# A nanobody against the EH domain of Increased rDNA silencing protein 4

The surface our nanobody covers is made of helices and neighbouring loops in the C-terminal part of its target, the EH domain of Increased rDNA silencing protein 4 from Yarrowia lipolytica. Nothing here is measured in a lab: structures and outcomes alike are computed predictions.

Here is the target: MSGENIGNDDVVVSDQNDAVHGYIVSRLWRRSRLPDERLSDIWELVDRCNDGTLDREGFLVGMWLVDQCLYGRKLPNKVDPRVWGSVGRL

And here is the starting nanobody: QVQLVESGGGLVQPGGSLRLSCAASGSIAILFLSGWYRQAPGKQRELVAHILSSGYTEYADSVKGRFTISRDNAKNTVYLQMNSLKPEDTAVYYCNEILLYTDDDDDGTLGIYESWGQGTQVTVSS

Co-folded model of the target and the binder:
Amino acid sequence: MSGENIGNDDVVVSDQNDAVHGYIVSRLWRRSRLPDERLSDIWELVDRCNDGTLDREGFLVGMWLVDQCLYGRKLPNKVDPRVWGSVGRL
Amino acid sequence: QVQLVESGGGLVQPGGSLRLSCAASGSIAILFLSGWYRQAPGKQRELVAHILSSGYTEYADSVKGRFTISRDNAKNTVYLQMNSLKPEDTAVYYCNEILLYTDDDDDGTLGIYESWGQGTQVTVSS
Repeated sequence: MSGENIGNDDVVVSDQNDAVHGYIVSRLWRRSRLPDERLSDIWELVDRCNDGTLDREGFLVGMWLVDQCLYGRKLPNKVDPRVWGSVGRL
Repeated sequence: QVQLVESGGGLVQPGGSLRLSCAASGSIAILFLSGWYRQAPGKQRELVAHILSSGYTEYADSVKGRFTISRDNAKNTVYLQMNSLKPEDTAVYYCNEILLYTDDDDDGTLGIYESWGQGTQVTVSS
């Protein structure tokens, strides 16, 4: 019902086939101890759905970016659209 | 650039086990994921398992519970432990690695590079 309104798409996604709820992503990424500003920057780089969820590709690249930040690497300014196509075929 | 060498394939009876290895040369600091794919004669190459640099894993439904992907970062090597092997697991197994990188000349745009091994044969036969 409430999940249906927020996410007719989110309800489908909550079965974990295609996308991940932002609440789950937030809890997972906060375990990295990165600052919230950094996590927000990562979210904006990979947020393709604009509905409070990440699709599979956004989640996977987001996880990688969190790890790169933990190693002290800077974030890119943007993601080449070909990355999404290639990761989607994995 | 990254070069990949698979090993560990062979002939095994149904119910047996094999452990595949994929040794990577070159830098893995920008590694996004490692994976194993397989291709049986006349079929398309299909995913077997992925492991992200973070340790997160994914498996094809047909191998869940029987196969385990893992990585030894000190050796730059990814493994596929294959248990309870079936004749339908017969295929050439390929490892691949996906790198994500930023080109300094491209406004910090994140790009992608993919590398594949030459493959190792796994045959499960009674």

We number residues sequentially along each chain, without an antibody numbering scheme. Every mutation is in the binder, and each round is built on and compared with the best design so far, the incumbent.

## Round 1: G111T

We begin in CDR3, where G111 only grazes the target's V83. With G111T, the predicted association seems to improve, and the variant becomes the incumbent.

The threonine lightly touches the target's D80 and V83. Nearby, the binder's D107 gains a salt bridge, and its G108 a backbone hydrogen bond, to the target's K78. Threonine is less flexible than glycine, so it may help by steadying the loop.

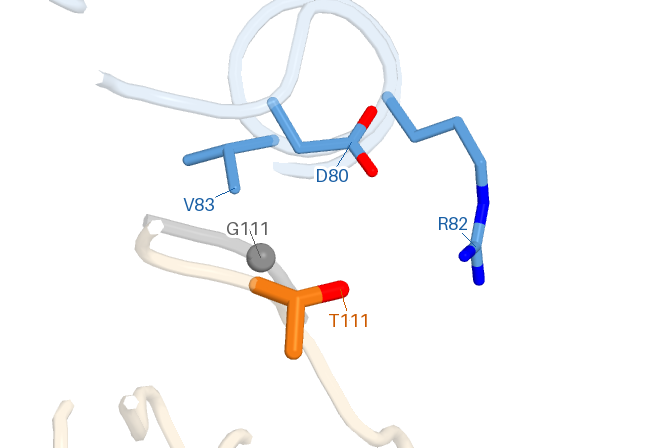
G111T beside the target's D80, R82 and V83, with the old side chain gray, the new one orange and target residues blue. Dashes in these pictures mark polar contacts in a single prediction; the description keeps to bonds found in a majority of the models.

## Round 2: G55R

G55, in CDR2, has no lasting contact with the target. The G55R variant loses a great deal of predicted affinity, so we keep the incumbent.

Arginine forms a salt bridge with the target's D67, and the binder's I30 meets W64. But the binder's A29, H50 and E58 lose their contacts with Q68, L90 and R56, respectively. The new charge pair apparently costs more than it brings.

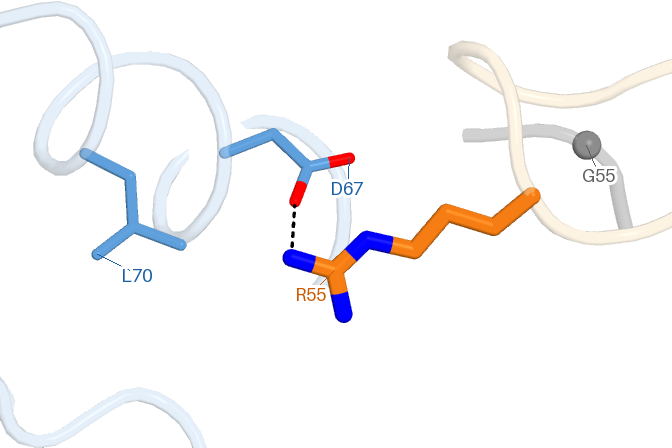
G55R with the target's D67 and L70.

## Round 3: A29W, S54K, Y56W, L110K

In CDR1, A29 hydrogen-bonds through its backbone to the target's Q68. In CDR2, S54 and Y56 brush the target's N-terminal stretch. In CDR3, L110 rests against the target's W64, P76 and V79 and pairs its backbone with K78 and D80.

Where these mutations are made, predicted affinity drops steeply, and we discard them. No reliable binding arrangement emerges. Lysine in the greasy site around position 110 is a suspect, but we cannot separate the four changes.

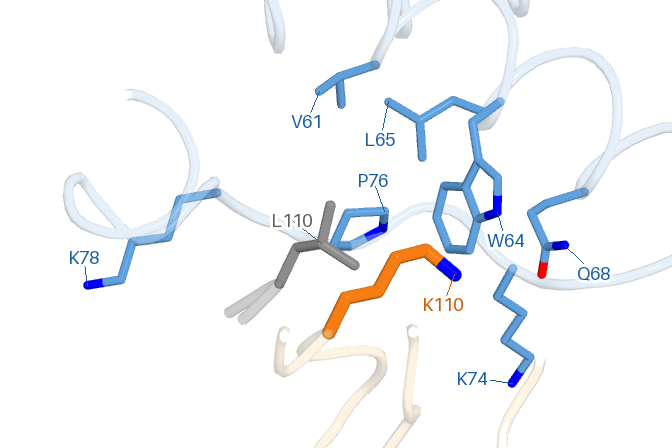
L110K, laid onto the earlier pose, with target residues including W64, P76 and K78.

## Round 4: L110D

Now L110 changes alone, trading the leucine that lies against the target's W64, P76 and V79 for aspartate. Basically, L110D pushes predicted binding far downward, and the incumbent stays.

The variant cannot be placed on the target with confidence. Probably a short, charged side chain both leaves this hydrophobic site underfilled and is costly to bury.

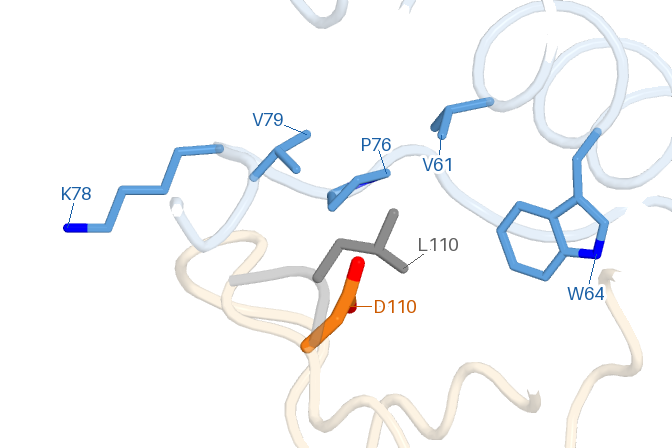
L110D, laid onto the earlier pose, with target residues including W64, P76 and V79.

## Round 5: F32Y, L100N, G108V, T111S

CDR1's F32 sits against the target's L60, V61, W64 and V87, and CDR3's L100 against V61, W64 and V83. The binder's G108 pairs its backbone with N77 and K78, while T111 grazes D80 and V83.

In this variant, predicted recognition is much poorer than in the incumbent, which we retain. There is no dependable pose. Adding polar groups at 32 and 100 could spoil the hydrophobic contact, though the other mutations may share the blame.

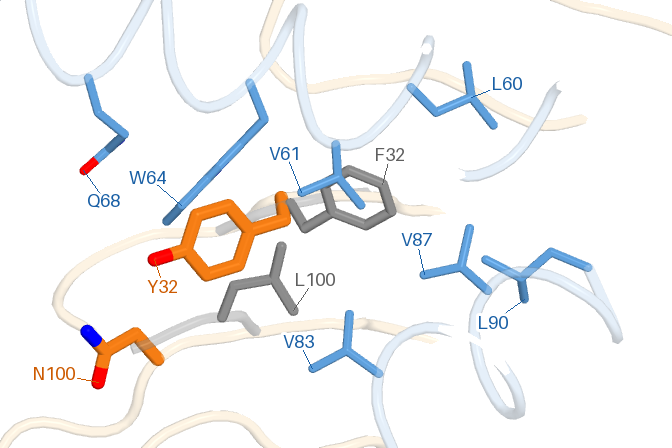
F32Y and L100N, laid onto the earlier pose, with target residues including L60, V61, W64 and V83.

## Round 6: L100F

Here L100, which contacts the target's V61, W64 and V83, becomes phenylalanine. With L100F, the predicted association seems to deteriorate sharply, and we keep leucine.

No trustworthy complex comes out. Since phenylalanine is also hydrophobic, the likely problem is shape: a rigid ring may not fit where a branched leucine does.

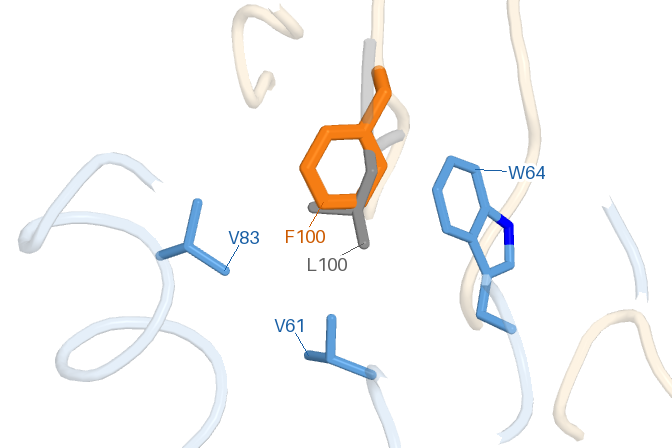
L100F, laid onto the earlier pose, with the target's V61, W64 and V83.

## Round 7: S53I, I98M, L100R, T109W

CDR2's S53 skims the target's W64. In CDR3, I98 leans on the target's L90, L100 on V61, W64 and V83, and T109 on K78 and D80.

The variant loses much of its predicted affinity and is set aside. Its placement is too uncertain for us to read contacts. Arginine at the hydrophobic position 100 is a plausible cause, but it is not tested alone.

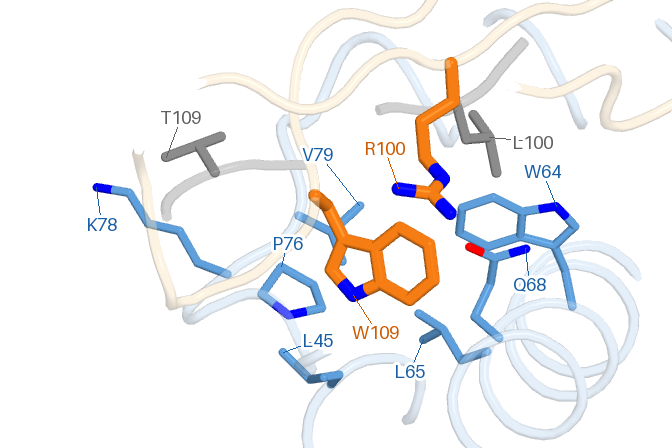
T109W and L100R, laid onto the earlier pose, with target residues including W64, P76, K78 and V79.

## Round 8: G55E

We return to CDR2's G55, which has no steady partner on the target. Where G55E is made, predicted affinity is roughly preserved, and the incumbent stands.

Glutamate finds no partner either, although the binder's Y56 now meets the target's L60 and M63. Glycine therefore seems dispensable here, and the loss in round 2 probably reflects something particular to arginine.

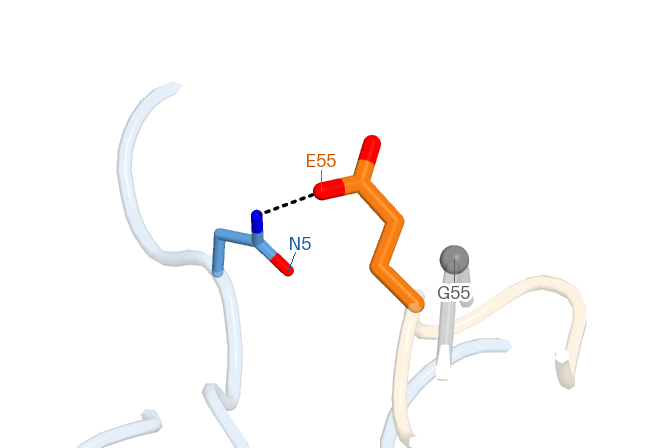
G55E with the target's N5.

## Round 9: L110W

Tryptophan replaces L110, the CDR3 residue lying against the target's W64, P76 and V79 with its backbone bonded to K78 and D80. L110W pushes predicted binding a long way down, so leucine stays.

The ring contacts the target's W64, L65 and P76, but the backbone bonds vanish and the pose shifts. The binder's I30 and F32 find new partners, while F32 leaves L60 and V61 and A29 releases Q68. Tryptophan seems too bulky to allow the original backbone pairing.

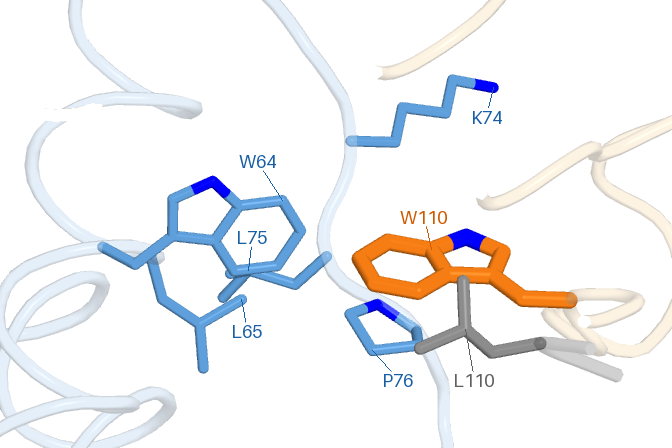
L110W, with the old binder laid onto the new pose, near target residues including W64, L65 and P76.

## Round 10: I30V, L31F, Y56F, G108F

In CDR1, I30 grazes the target's W64 and L31 makes a backbone hydrogen bond to it. CDR2's Y56 brushes the target's V11, and CDR3's G108 pairs with the backbone of N77 and K78.

In this variant, predicted recognition falls far below that of the incumbent, which remains. No convincing pose appears. Position 108 may need glycine's flexibility, but both replacements we have seen there come with other changes.

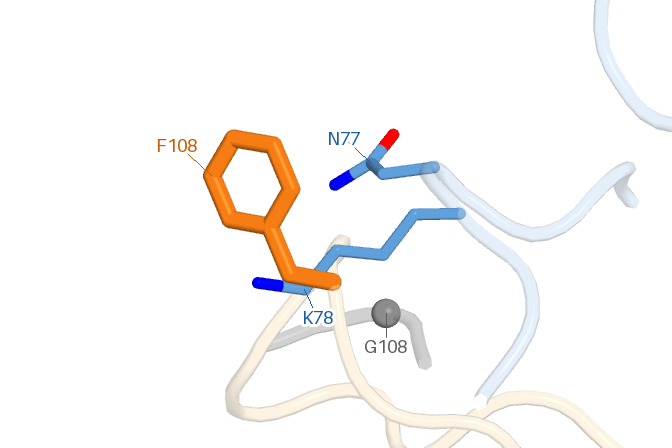
G108F, laid onto the earlier pose, with the target's N77 and K78.

## Round 11: L100D

This time aspartate replaces L100, next to the target's V61, W64 and V83. With L100D, the predicted association seems to deteriorate badly, and we drop the mutation.

The binder has no well-defined position on the target. Aspartate is branched like leucine but charged, so together with round 6 this suggests that the site needs both the right shape and a nonpolar surface.

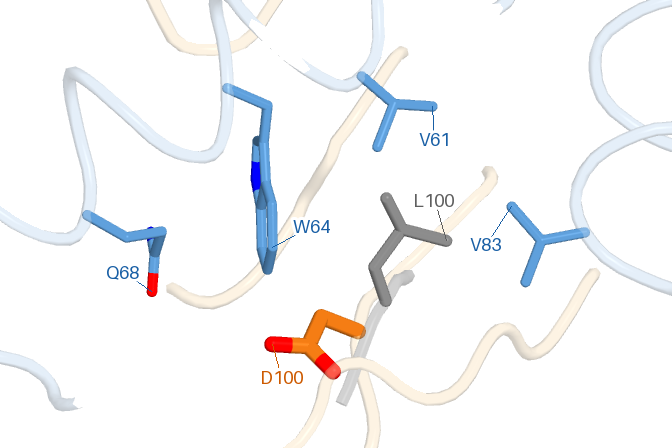
L100D, laid onto the earlier pose, with the target's V61, W64, Q68 and V83.

## Round 12: F32L, L33Y, L100V, T111S

The binder's F32 and L100 share the target's V61 and W64, with F32 also reaching L60 and V87, and L100 reaching V83. CDR1's L33 lightly touches the target's L90, and T111 skims D80 and V83.

The variant suffers a large loss of predicted affinity, and the incumbent holds. We get no reliable complex to inspect. Shrinking both 32 and 100 might leave a gap over the hydrophobic patch, though neither change is isolated.

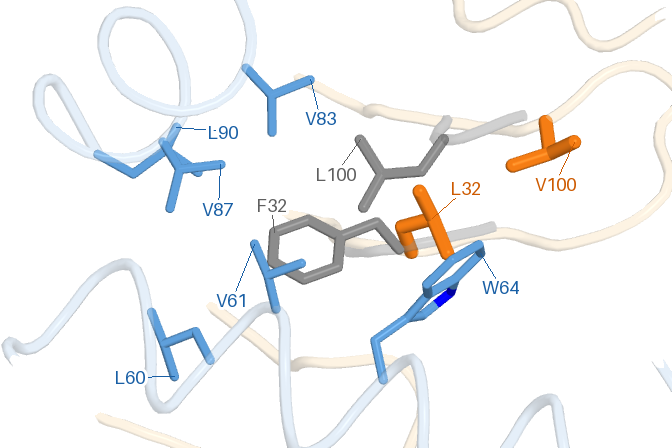
F32L and L100V, laid onto the earlier pose, with target residues including L60, V61, W64 and V83.

## Round 13: Y56K, T102S, T109M, T111R

CDR2's Y56 brushes the target's V11. In CDR3, T102 grazes the target's P76, T109 rests on K78 and D80, and T111 skims D80 and V83. Where these mutations are made, predicted affinity falls heavily, and none is kept.

The binder's K56 has no steady partner, S102 and M109 keep the old contacts, and R111 forms a salt bridge with D80. CDR1 rearranges: I30 meets the target's Q68, F32 exchanges V61 for L90, and A29 and L31 lose their backbone bonds. That disruption may outweigh the salt bridge, but we cannot assign it to one mutation.

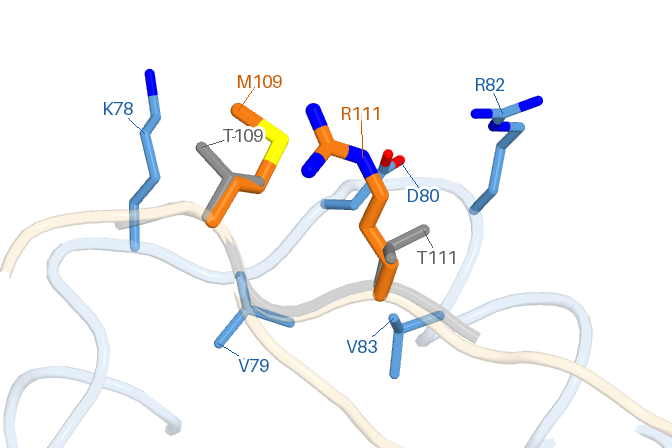
T109M and T111R with target residues including K78, D80 and V83.

## Round 14: L52F

In CDR2, L52 makes only slight contact with the target's L60. L52F pushes predicted binding upward, giving us a new incumbent.

The ring settles against the target's L60 and V87. The binder's L100 loses its contact with V61, and G108 its backbone bond to K78. The larger side chain presumably repays this by covering hydrophobic surface that leucine hardly reaches.

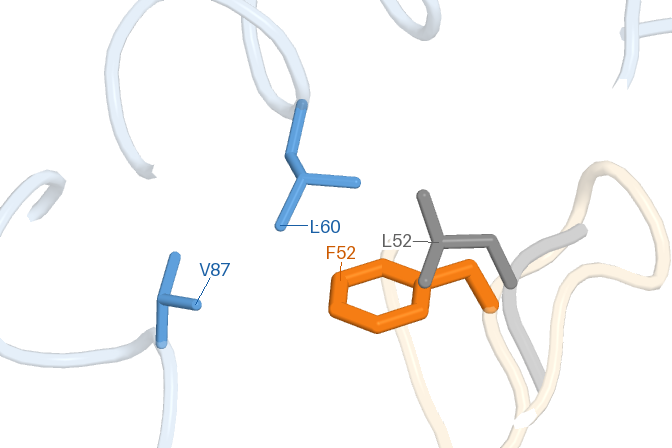
L52F with the target's L60 and V87.

## Round 15: I30F, L33Y, Y56F, I112G

In the current incumbent, I30 grazes the target's W64, Q68 and R73, and L33 grazes S86. The binder's Y56 lies against L60, and CDR3's I112 against R82, V83 and S86.

In this variant, predicted recognition is improved over the incumbent, so all four mutations carry forward. The binder's Y33 now rests on the target's L90, while F30 only brushes W64, F56 brushes R56 and L60, and G112 brushes V83. The binder's F52 also gains L90, and S54 gains M63. Better coverage of L90 may explain the gain, but the credit belongs to the set.

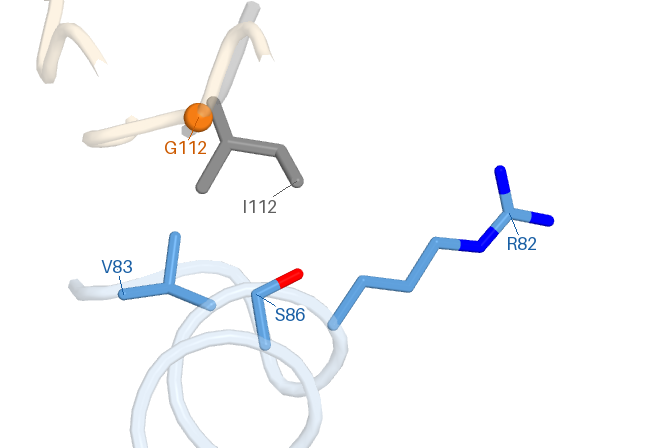
I112G with the target's R82, V83 and S86.

## Round 16: A29W

CDR1's A29, whose backbone bonds to the target's Q68, becomes tryptophan on its own. With A29W, the predicted association seems to hold, and the incumbent is unchanged.

The backbone bond survives, and the ring adds contact with the target's Y71 and R73. The contacts do not explain why this brings no gain. The tolerance does hint that other mutations drive the loss in round 3.

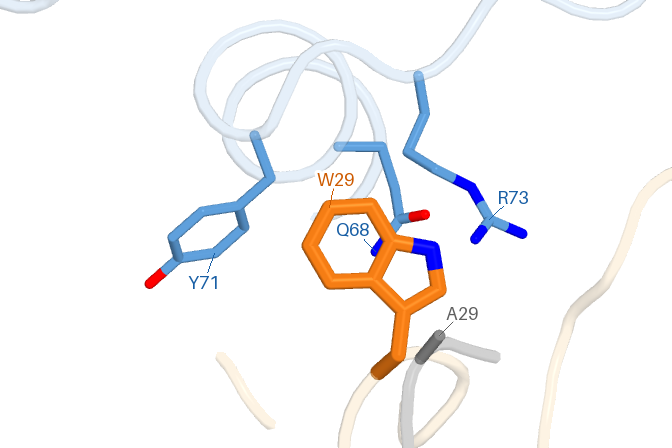
A29W with the target's Q68, Y71 and R73.

## Round 17: F30G

CDR1's F30 only skims the target's W64. The F30G variant keeps about the same predicted affinity and does not displace the incumbent.

Glycine makes a backbone hydrogen bond to W64, while the binder's T111 loses contact with the target's D80. The ring at 30 appears dispensable, which makes it an unlikely source of the gain in round 15.

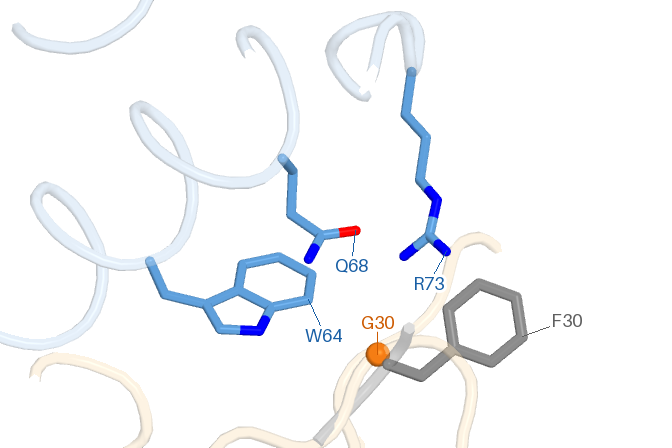
F30G, with the old binder laid onto the new pose, beside the target's W64, Q68 and R73.

## Round 18: Y33G

CDR1's Y33 lies against the target's L90. Where Y33G is made, predicted affinity plunges, and we keep tyrosine.

Glycine has no steady contact. The binder's F30 picks up the target's R73, F32 picks up L90, and Y37 bonds to the backbone of R89, while T111 leaves D80. These adjustments apparently cannot replace the ring, although glycine may also loosen the loop. The result supports a substantial side chain here without showing that tyrosine beats the original leucine.

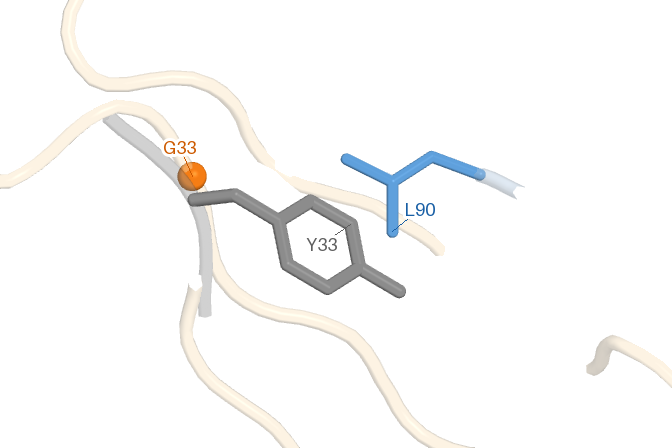
Y33G with the target's L90.

## What this target wants

The best design overall comes from round 15 and carries I30F, L33Y, L52F, Y56F, G111T and I112G. Its modelled interface is confident, and it is predicted to bind far better than the start.

Here is its sequence: QVQLVESGGGLVQPGGSLRLSCAASGSIAFLFYSGWYRQAPGKQRELVAHIFSSGFTEYADSVKGRFTISRDNAKNTVYLQMNSLKPEDTAVYYCNEILLYTDDDDDGTLTGYESWGQGTQVTVSS

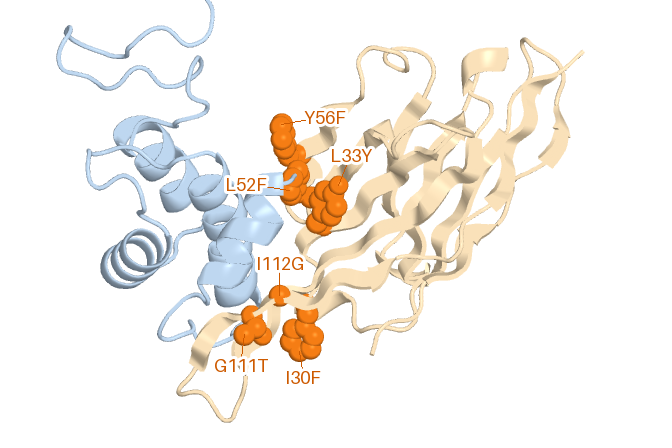
The whole final complex, with the target pale blue, the binder pale orange and side chains that differ from the start as orange spheres.

The predictions favor closely fitted hydrophobic side chains around the target's W64. That means leucine at binder position 100, against W64 and V83, and leucine at 110, against W64, P76 and V79, with its backbone paired to K78 and D80. The binder's F32 spans L60, V61, W64 and V87, though it is never varied alone.

Around the target's L60 and L90, the predictions favor rings: phenylalanine at binder position 52 and tyrosine at 33, with H50 and I98 alongside. Threonine is preferred to glycine at 111. Polar contacts complete the modelled interface: the binder's A29 and L31 backbones bond to Q68 and W64, its D107 and G108 to N77, and its E58 and E114 form salt bridges with R56 and R89.

There seems to be freedom in the side chains at binder positions 29 and 30, and 55 accepts glutamate. The predictions argue against charge or large rings at 100 and 110, glycine at 33 and arginine at 55, and against new salt bridges that come at the expense of CDR1's existing hydrogen bonds.